# Mutating a nanobody against an acyl carrier protein

The target is an acyl carrier protein from Dactylosporangium: MSTPTTTEHAVAELLREVTGEDAEWLAGIGPATRLDGDLFLDSIEVAALAGRLTDVFGVDFAGHVAGLELEALLTLSVADVASYVDASGGSA

The starting nanobody, numbered sequentially along its chain: QVQLQESGGGLVQAGDSLRLSCAASGRTISNKIVGWFRQAPGKEREFVAGISARRGSTHYADFVKGRFTISRDNVKNTVYLQMNSLKPEDTAVYYCAARDLFLGDVFSEDWEYWGQGTQVTVSS

Predicted starting complex, target first:
Amino acid sequence: MSTPTTTEHAVAELLREVTGEDAEWLAGIGPATRLDGDLFLDSIEVAALAGRLTDVFGVDFAGHVAGLELEALLTLSVADVASYVDASGGSA
Amino acid sequence: QVQLQESGGGLVQAGDSLRLSCAASGRTISNKIVGWFRQAPGKEREFVAGISARRGSTHYADFVKGRFTISRDNVKNTVYLQMNSLKPEDTAVYYCAARDLFLGDVFSEDWEYWGQGTQVTVSS
């Protein structure tokens, strides 16, 4: 098990925030956790996450998601989101 | 099949409140993503607010700025948009829309079911 990066941890907390879930739910999230298959997010929650990612990191996650092929979208993990944030120069 | 009908629109003054309703028939929308969109004359239709199917998580367009609240009443098979502190720029036809769970772009017009719309007019 790898230790989550600072960005991965921030993404997981934003996921808890946009879903309204609790600390136990957050504790179960790791870098390989999938937004669809593991957390069952729908597009409203992804849009909320994208908005928070813009607020915190200044990145356009909504535009990124719109460009993904279906397979990539369905398997999108916390690590994938964090990698996009880091690649877009959003790490603090 | 799902049929959506908006109601609650009308003519109000700036600062007033309105509550829009989106009543569904045919099948329940309790397991569907529901969103509100609006279209002003000469402008493209734009997302206003949405509510998730499973958790009832909500998301709002930036221009809402805390003035609108989306909510769901599964017993009545109805979704609401409470609109407070209305401004003339909120004048538009408001549409509700629904679709099955899908991880994708909520801002697109790619929704399965649409209502016919209800007019909201805010005078200064």

Every structure and binding verdict here is predicted by computation, not measured.

## W111->R

What happens when arginine replaces this CDR3 tryptophan? The mutation is expected to hurt badly. W111 only grazes the target's I44, yet with arginine the model cannot place the nanobody reliably. The ring may support the loop or shelter I44 in a way that a charged chain cannot.

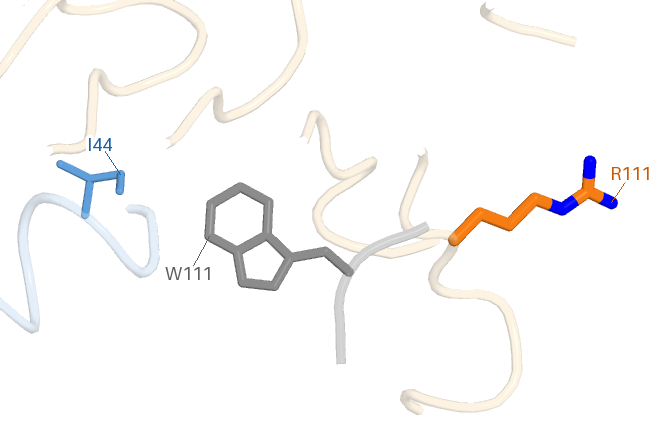
W111->R laid onto the earlier pose near target I44, with the old side chain gray, the new one orange and target residues blue. Here and below, any dashes link polar atoms that lie close in one sampled model; the text goes by what most predictions agree on, which may be fewer bonds.

## G50->L

Does leucine suit this CDR2 position? The calculation strongly disfavors it. G50 lies at the edge of contact with target I44, and the mutant finds no convincing binding mode. Glycine has no side chain, so adding one probably crowds a tight space.

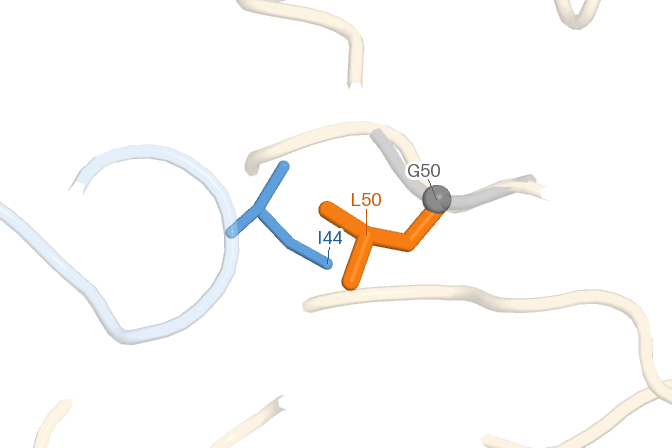
G50->L laid onto the earlier pose, beside target I44.

## I51->V

What about shortening the next residue in CDR2? Predicted binding is essentially unchanged, and I51 stays. Both side chains merely brush target I44, so the missing methyl group seems to matter little.

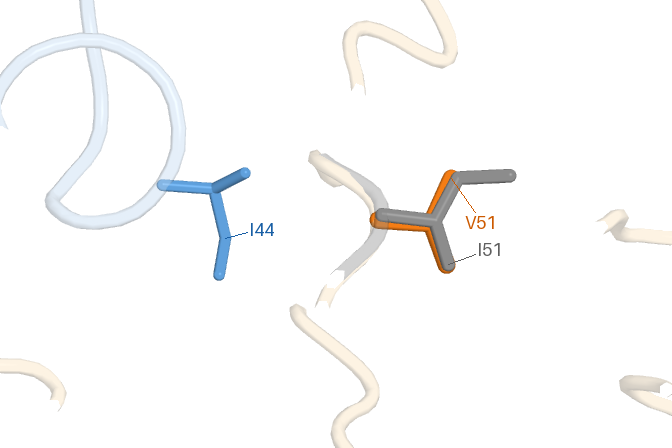
I51->V beside target I44.

## S57->H

How does histidine fare in place of this CDR2 serine? This mutant is far less likely to bind, by the model. S57 hydrogen-bonds to the target's V18 backbone and to E45, which it also rests against. With histidine the pose becomes uncertain, perhaps because a ring cannot fit where the small hydroxyl does.

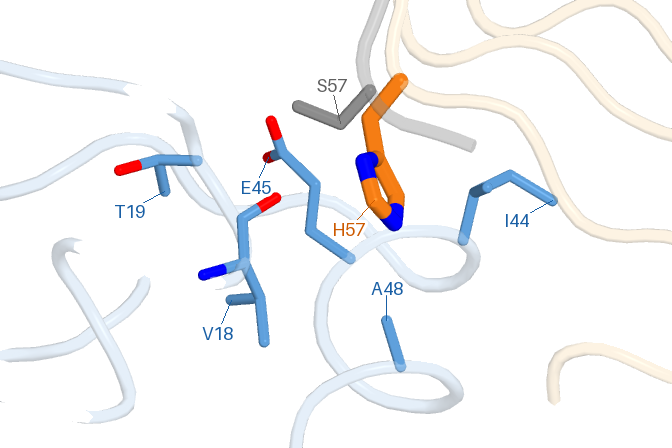
S57->H with target V18, T19, I44, E45 and A48.

## R99->A

What does trimming this CDR3 arginine to alanine do? It is predicted to stabilize the complex, and R99->A enters the working design. Neither residue makes lasting contact with the target, so the effect is presumably indirect, perhaps through how CDR3 settles. The backbone of binder G104 gains a hydrogen bond to target S43, while binder S52 leaves target I44 and binder S57 loses its bond to target V18.

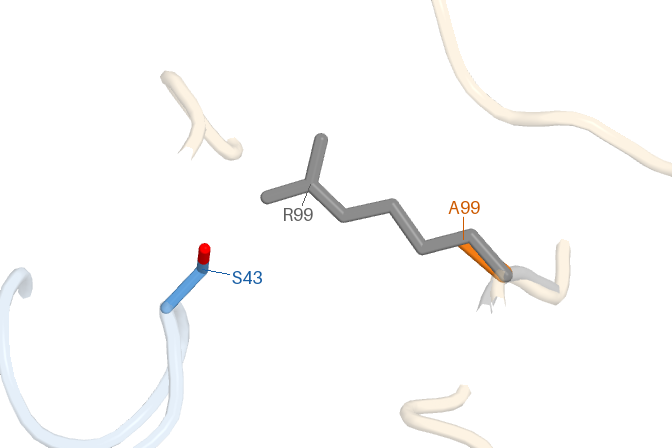
R99->A with target S43.

## I33->V

Can valine stand in for isoleucine in CDR1? The calculation has no real preference, so the working design keeps I33. Valine, also branched and hydrophobic, lies against the same target residues, D42 and I44. Binder L101 picks up contact with target S43 as binder G104 loses its hydrogen bond there.

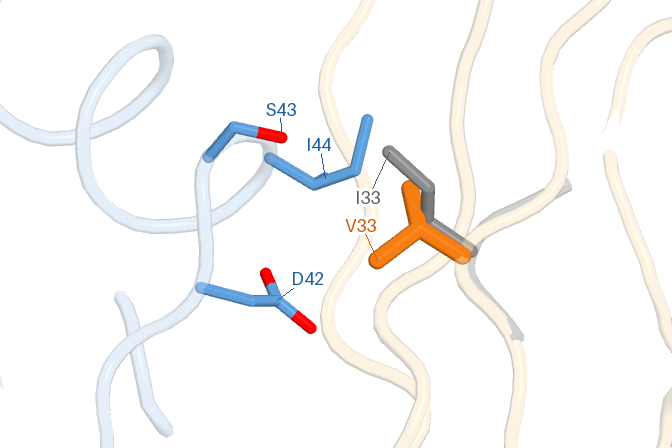
I33->V with target D42, S43 and I44.

## G50->R and V106->G

What if CDR2 gains an arginine while CDR3 loses a valine? The pair makes a much poorer predicted binder, with no dependable pose. Glycine gives up V106's contacts with target S43 and I44, and arginine puts bulk near I44, as leucine did at position 50. Either mutation could be responsible.

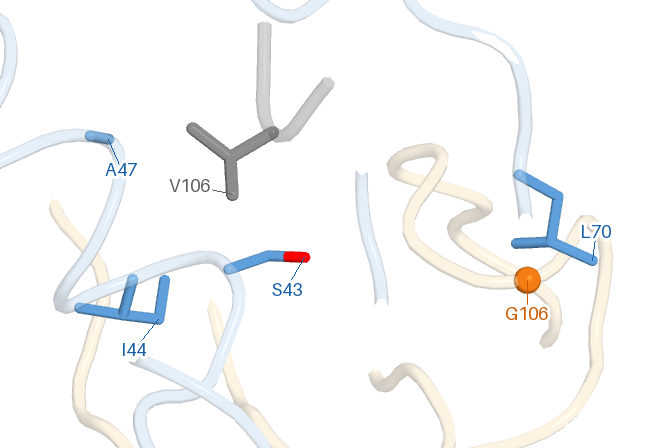
V106->G laid onto the earlier pose, with target S43, I44, A47 and L70.

## G104->I

How does isoleucine do in place of this CDR3 glycine? It is favored by the calculation and joins the working design. The glycine's backbone hydrogen bond to target S43 gives way to side-chain contact with V65 and A66, on a target helix. Binder F102 adds contacts with target S43 and L73, though binder L103 leaves D36 and L73, and binder V106 leaves I44. Covering the nonpolar helix surface plausibly outweighs those losses.

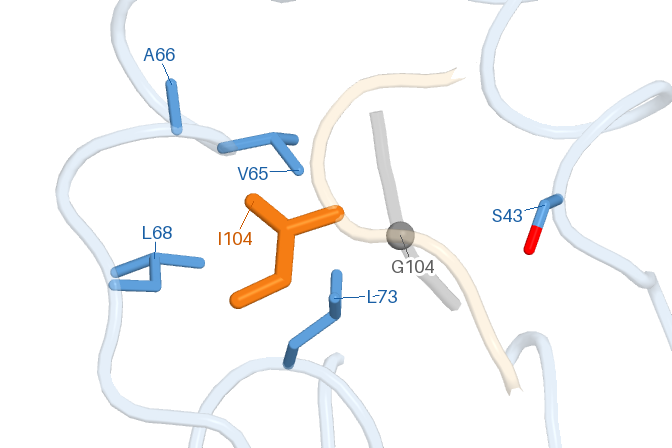
G104->I with target S43, V65, A66, L68 and L73.

## N31->D and F102->M

What comes of pairing aspartate in CDR1 with methionine in CDR3? Together they are expected to help, and both are carried forward. Position 31 has no stable target contact before or after. F102 touches target D42, S43, V46, L73 and L74; methionine keeps D42 and the leucines, drops S43 and V46, and reaches D36. Its flexible chain may fit the leucines better, but this mutant alone cannot divide the credit.

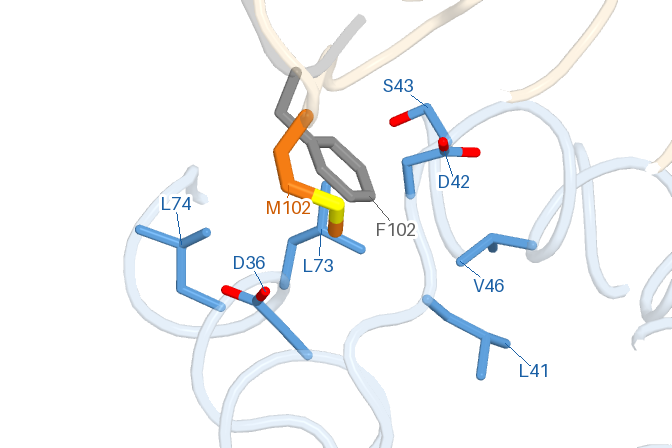
F102->M with target D36, L41, D42, S43, V46, L73 and L74.

## L101->D

How does a negative charge fare at this CDR3 position? It is predicted to destabilize the complex. L101 rests against target D42 and makes a backbone-to-backbone hydrogen bond with S43. Aspartate loses that bond and brings its charge close to D42, which probably repels it. Next door, binder M102 pulls away from target D36, L73 and L74, although binder V106 regains I44.

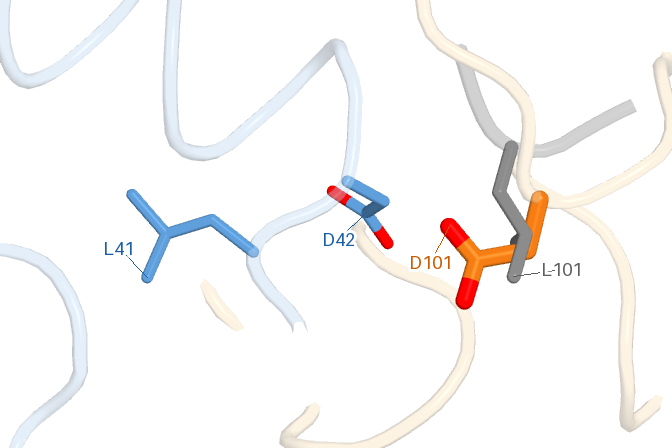
L101->D with target L41 and D42.

## I33->S

Will serine serve at position 33? By the model, binding becomes much less likely. Serine hydrogen-bonds to target D42 but gives up isoleucine's snug contact with D42 and I44. Binder S52 gains a bond to target E45, while binder L101 loses its hold on D42 and S43, and binder D105 leaves A66. Since valine is tolerated, this site appears to need nonpolar bulk more than a hydrogen bond.

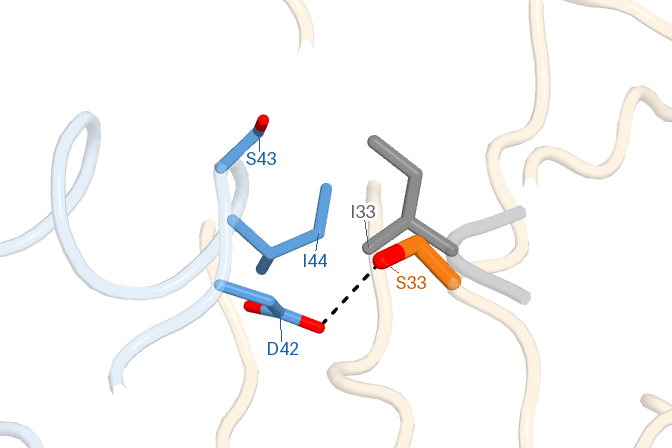
I33->S with target D42, S43 and I44.

## M102->F

What if phenylalanine returns while binder D31 stays? The result is a poorer predicted binder. The ring keeps methionine's contacts with target D36 and D42 but misses L73 and L74. Binder I104 also loses target L70 and binder D105 loses A66, while binder R55 shifts its packing from E21 to E45. This suggests that methionine contributes to the earlier paired gain; the value of D31 remains unknown.

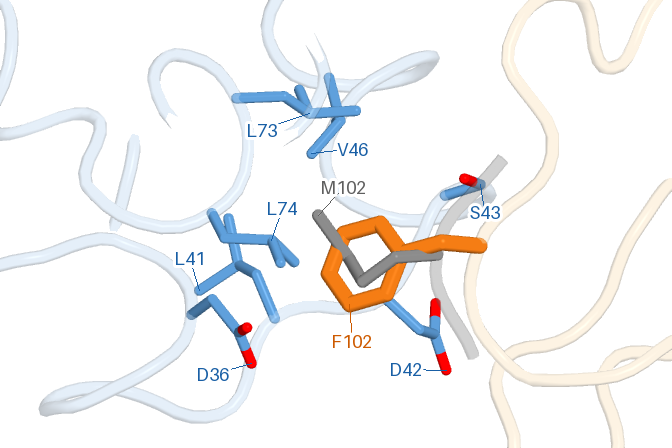
M102->F with target D36, L41, D42, S43, V46, L73 and L74.

## I104->L

Does the branching of this CDR3 side chain matter? The swap is about neutral for predicted binding, and I104 is retained. In the working design, isoleucine now sits against target A66, L70 and L73, whereas leucine meets L68 and L73. The patch seems to accept either hydrophobic shape.

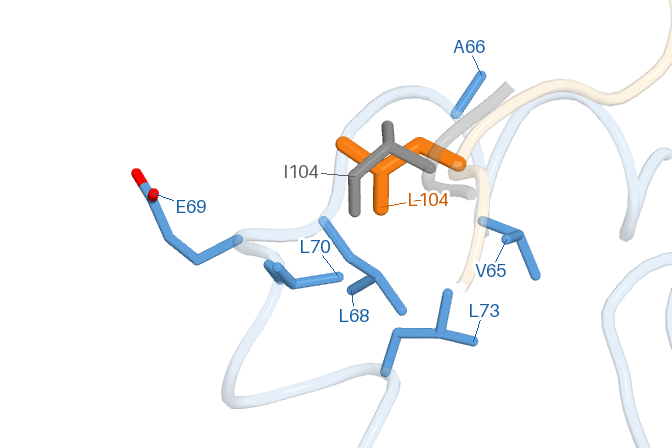
I104->L with target V65, A66, L68, E69, L70 and L73.

## M102->W

How about tryptophan at position 102? It is disfavored by the calculation. Tryptophan keeps all of methionine's target partners, adds L41, S43 and V46, and hydrogen-bonds to D36. Elsewhere, binder S52 gains target I44 and binder D105 loses A66. These contacts do not readily explain the result, though both aromatics trail methionine, hinting that flexibility counts here.

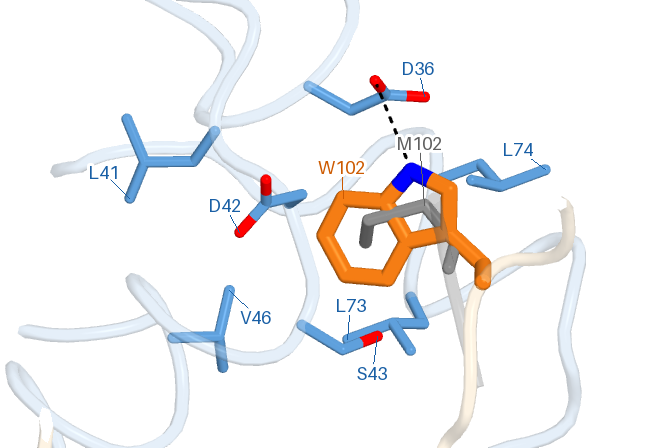
M102->W with target D36, L41, D42, S43, V46, L73 and L74.

## R55->L and H59->Y

What do leucine and tyrosine bring to CDR2? The combination is expected to hurt greatly. R55 forms salt bridges with target E21 and E45, hydrogen-bonds to the L39 and F40 backbone, and touches T19. Leucine merely leans on E21. Tyrosine keeps histidine's contacts with target A47 and A48.

Nearby, binder R54 trades target F40 for a salt bridge with E21, binder S52 gains D42 and I44, and binder S57 lets go of E45. Losing R55's polar network is the likelier cause, although neither mutation is tested alone.

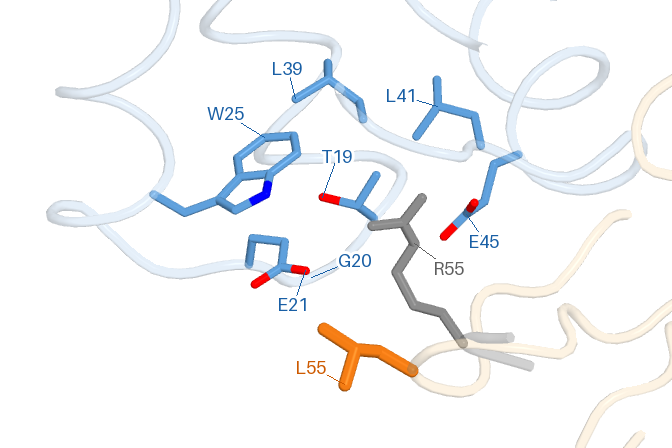
R55->L with target T19, G20, E21, W25, L39, L41 and E45.

## S52->D

Can aspartate take the place of this CDR2 serine? It is predicted to destabilize the complex severely. S52 sits against target E45, and with aspartate the model settles on no trustworthy arrangement. Repulsion from E45 and nearby D42 is a reasonable explanation.

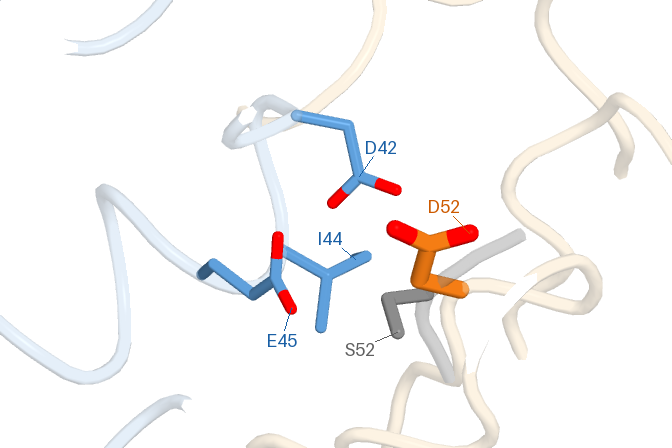
S52->D laid onto the earlier pose, with target D42, I44 and E45.

## The final design and what this target wants

The best design carries N31->D, R99->A, F102->M and G104->I. It is a far better predicted binder than the start, with a confidently modelled interface.

Its sequence is: QVQLQESGGGLVQAGDSLRLSCAASGRTISDKIVGWFRQAPGKEREFVAGISARRGSTHYADFVKGRFTISRDNVKNTVYLQMNSLKPEDTAVYYCAAADLMLIDVFSEDWEYWGQGTQVTVSS

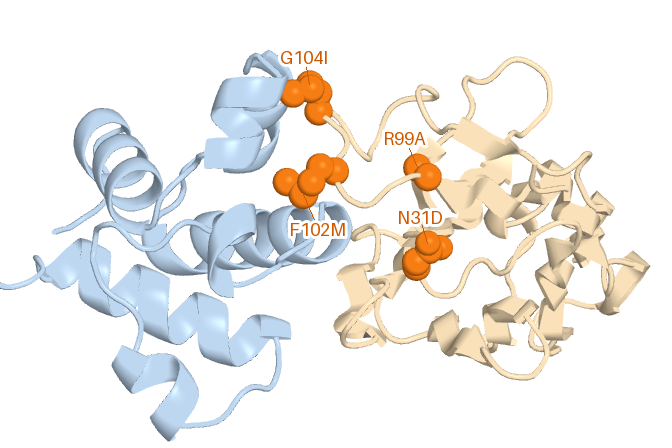
The final complex, with the target pale blue, the binder pale orange and side chains that differ from the start as orange spheres.

The predictions favor a binder that grips the target's stretch from D42 to E45 with polar contacts and nonpolar cover together. In CDR2, that means a long, positive R55 reaching target E21 and E45, with small, uncharged serines at 52 and 57. The backbones of binder A53, L101 and L103 add hydrogen bonds to target D42 and S43. Over target D42 and I44, binder position 33 does best with isoleucine or valine, and W111 is worth keeping despite its modest contact with I44.

On the target's hydrophobic patch around A66, L70, L73 and L74, the calculations prefer aliphatic side chains from CDR3: flexible methionine at 102, and isoleucine or leucine at 104. Away from direct contact, they prefer alanine to arginine at 99.

The predictions argue against negative charge at binder positions 52 and 101, which face target acids, and against bulk at 50 and 57. They also disfavor serine at 33 and aromatic rings at 102, even where these bring a new hydrogen bond or a wider footprint.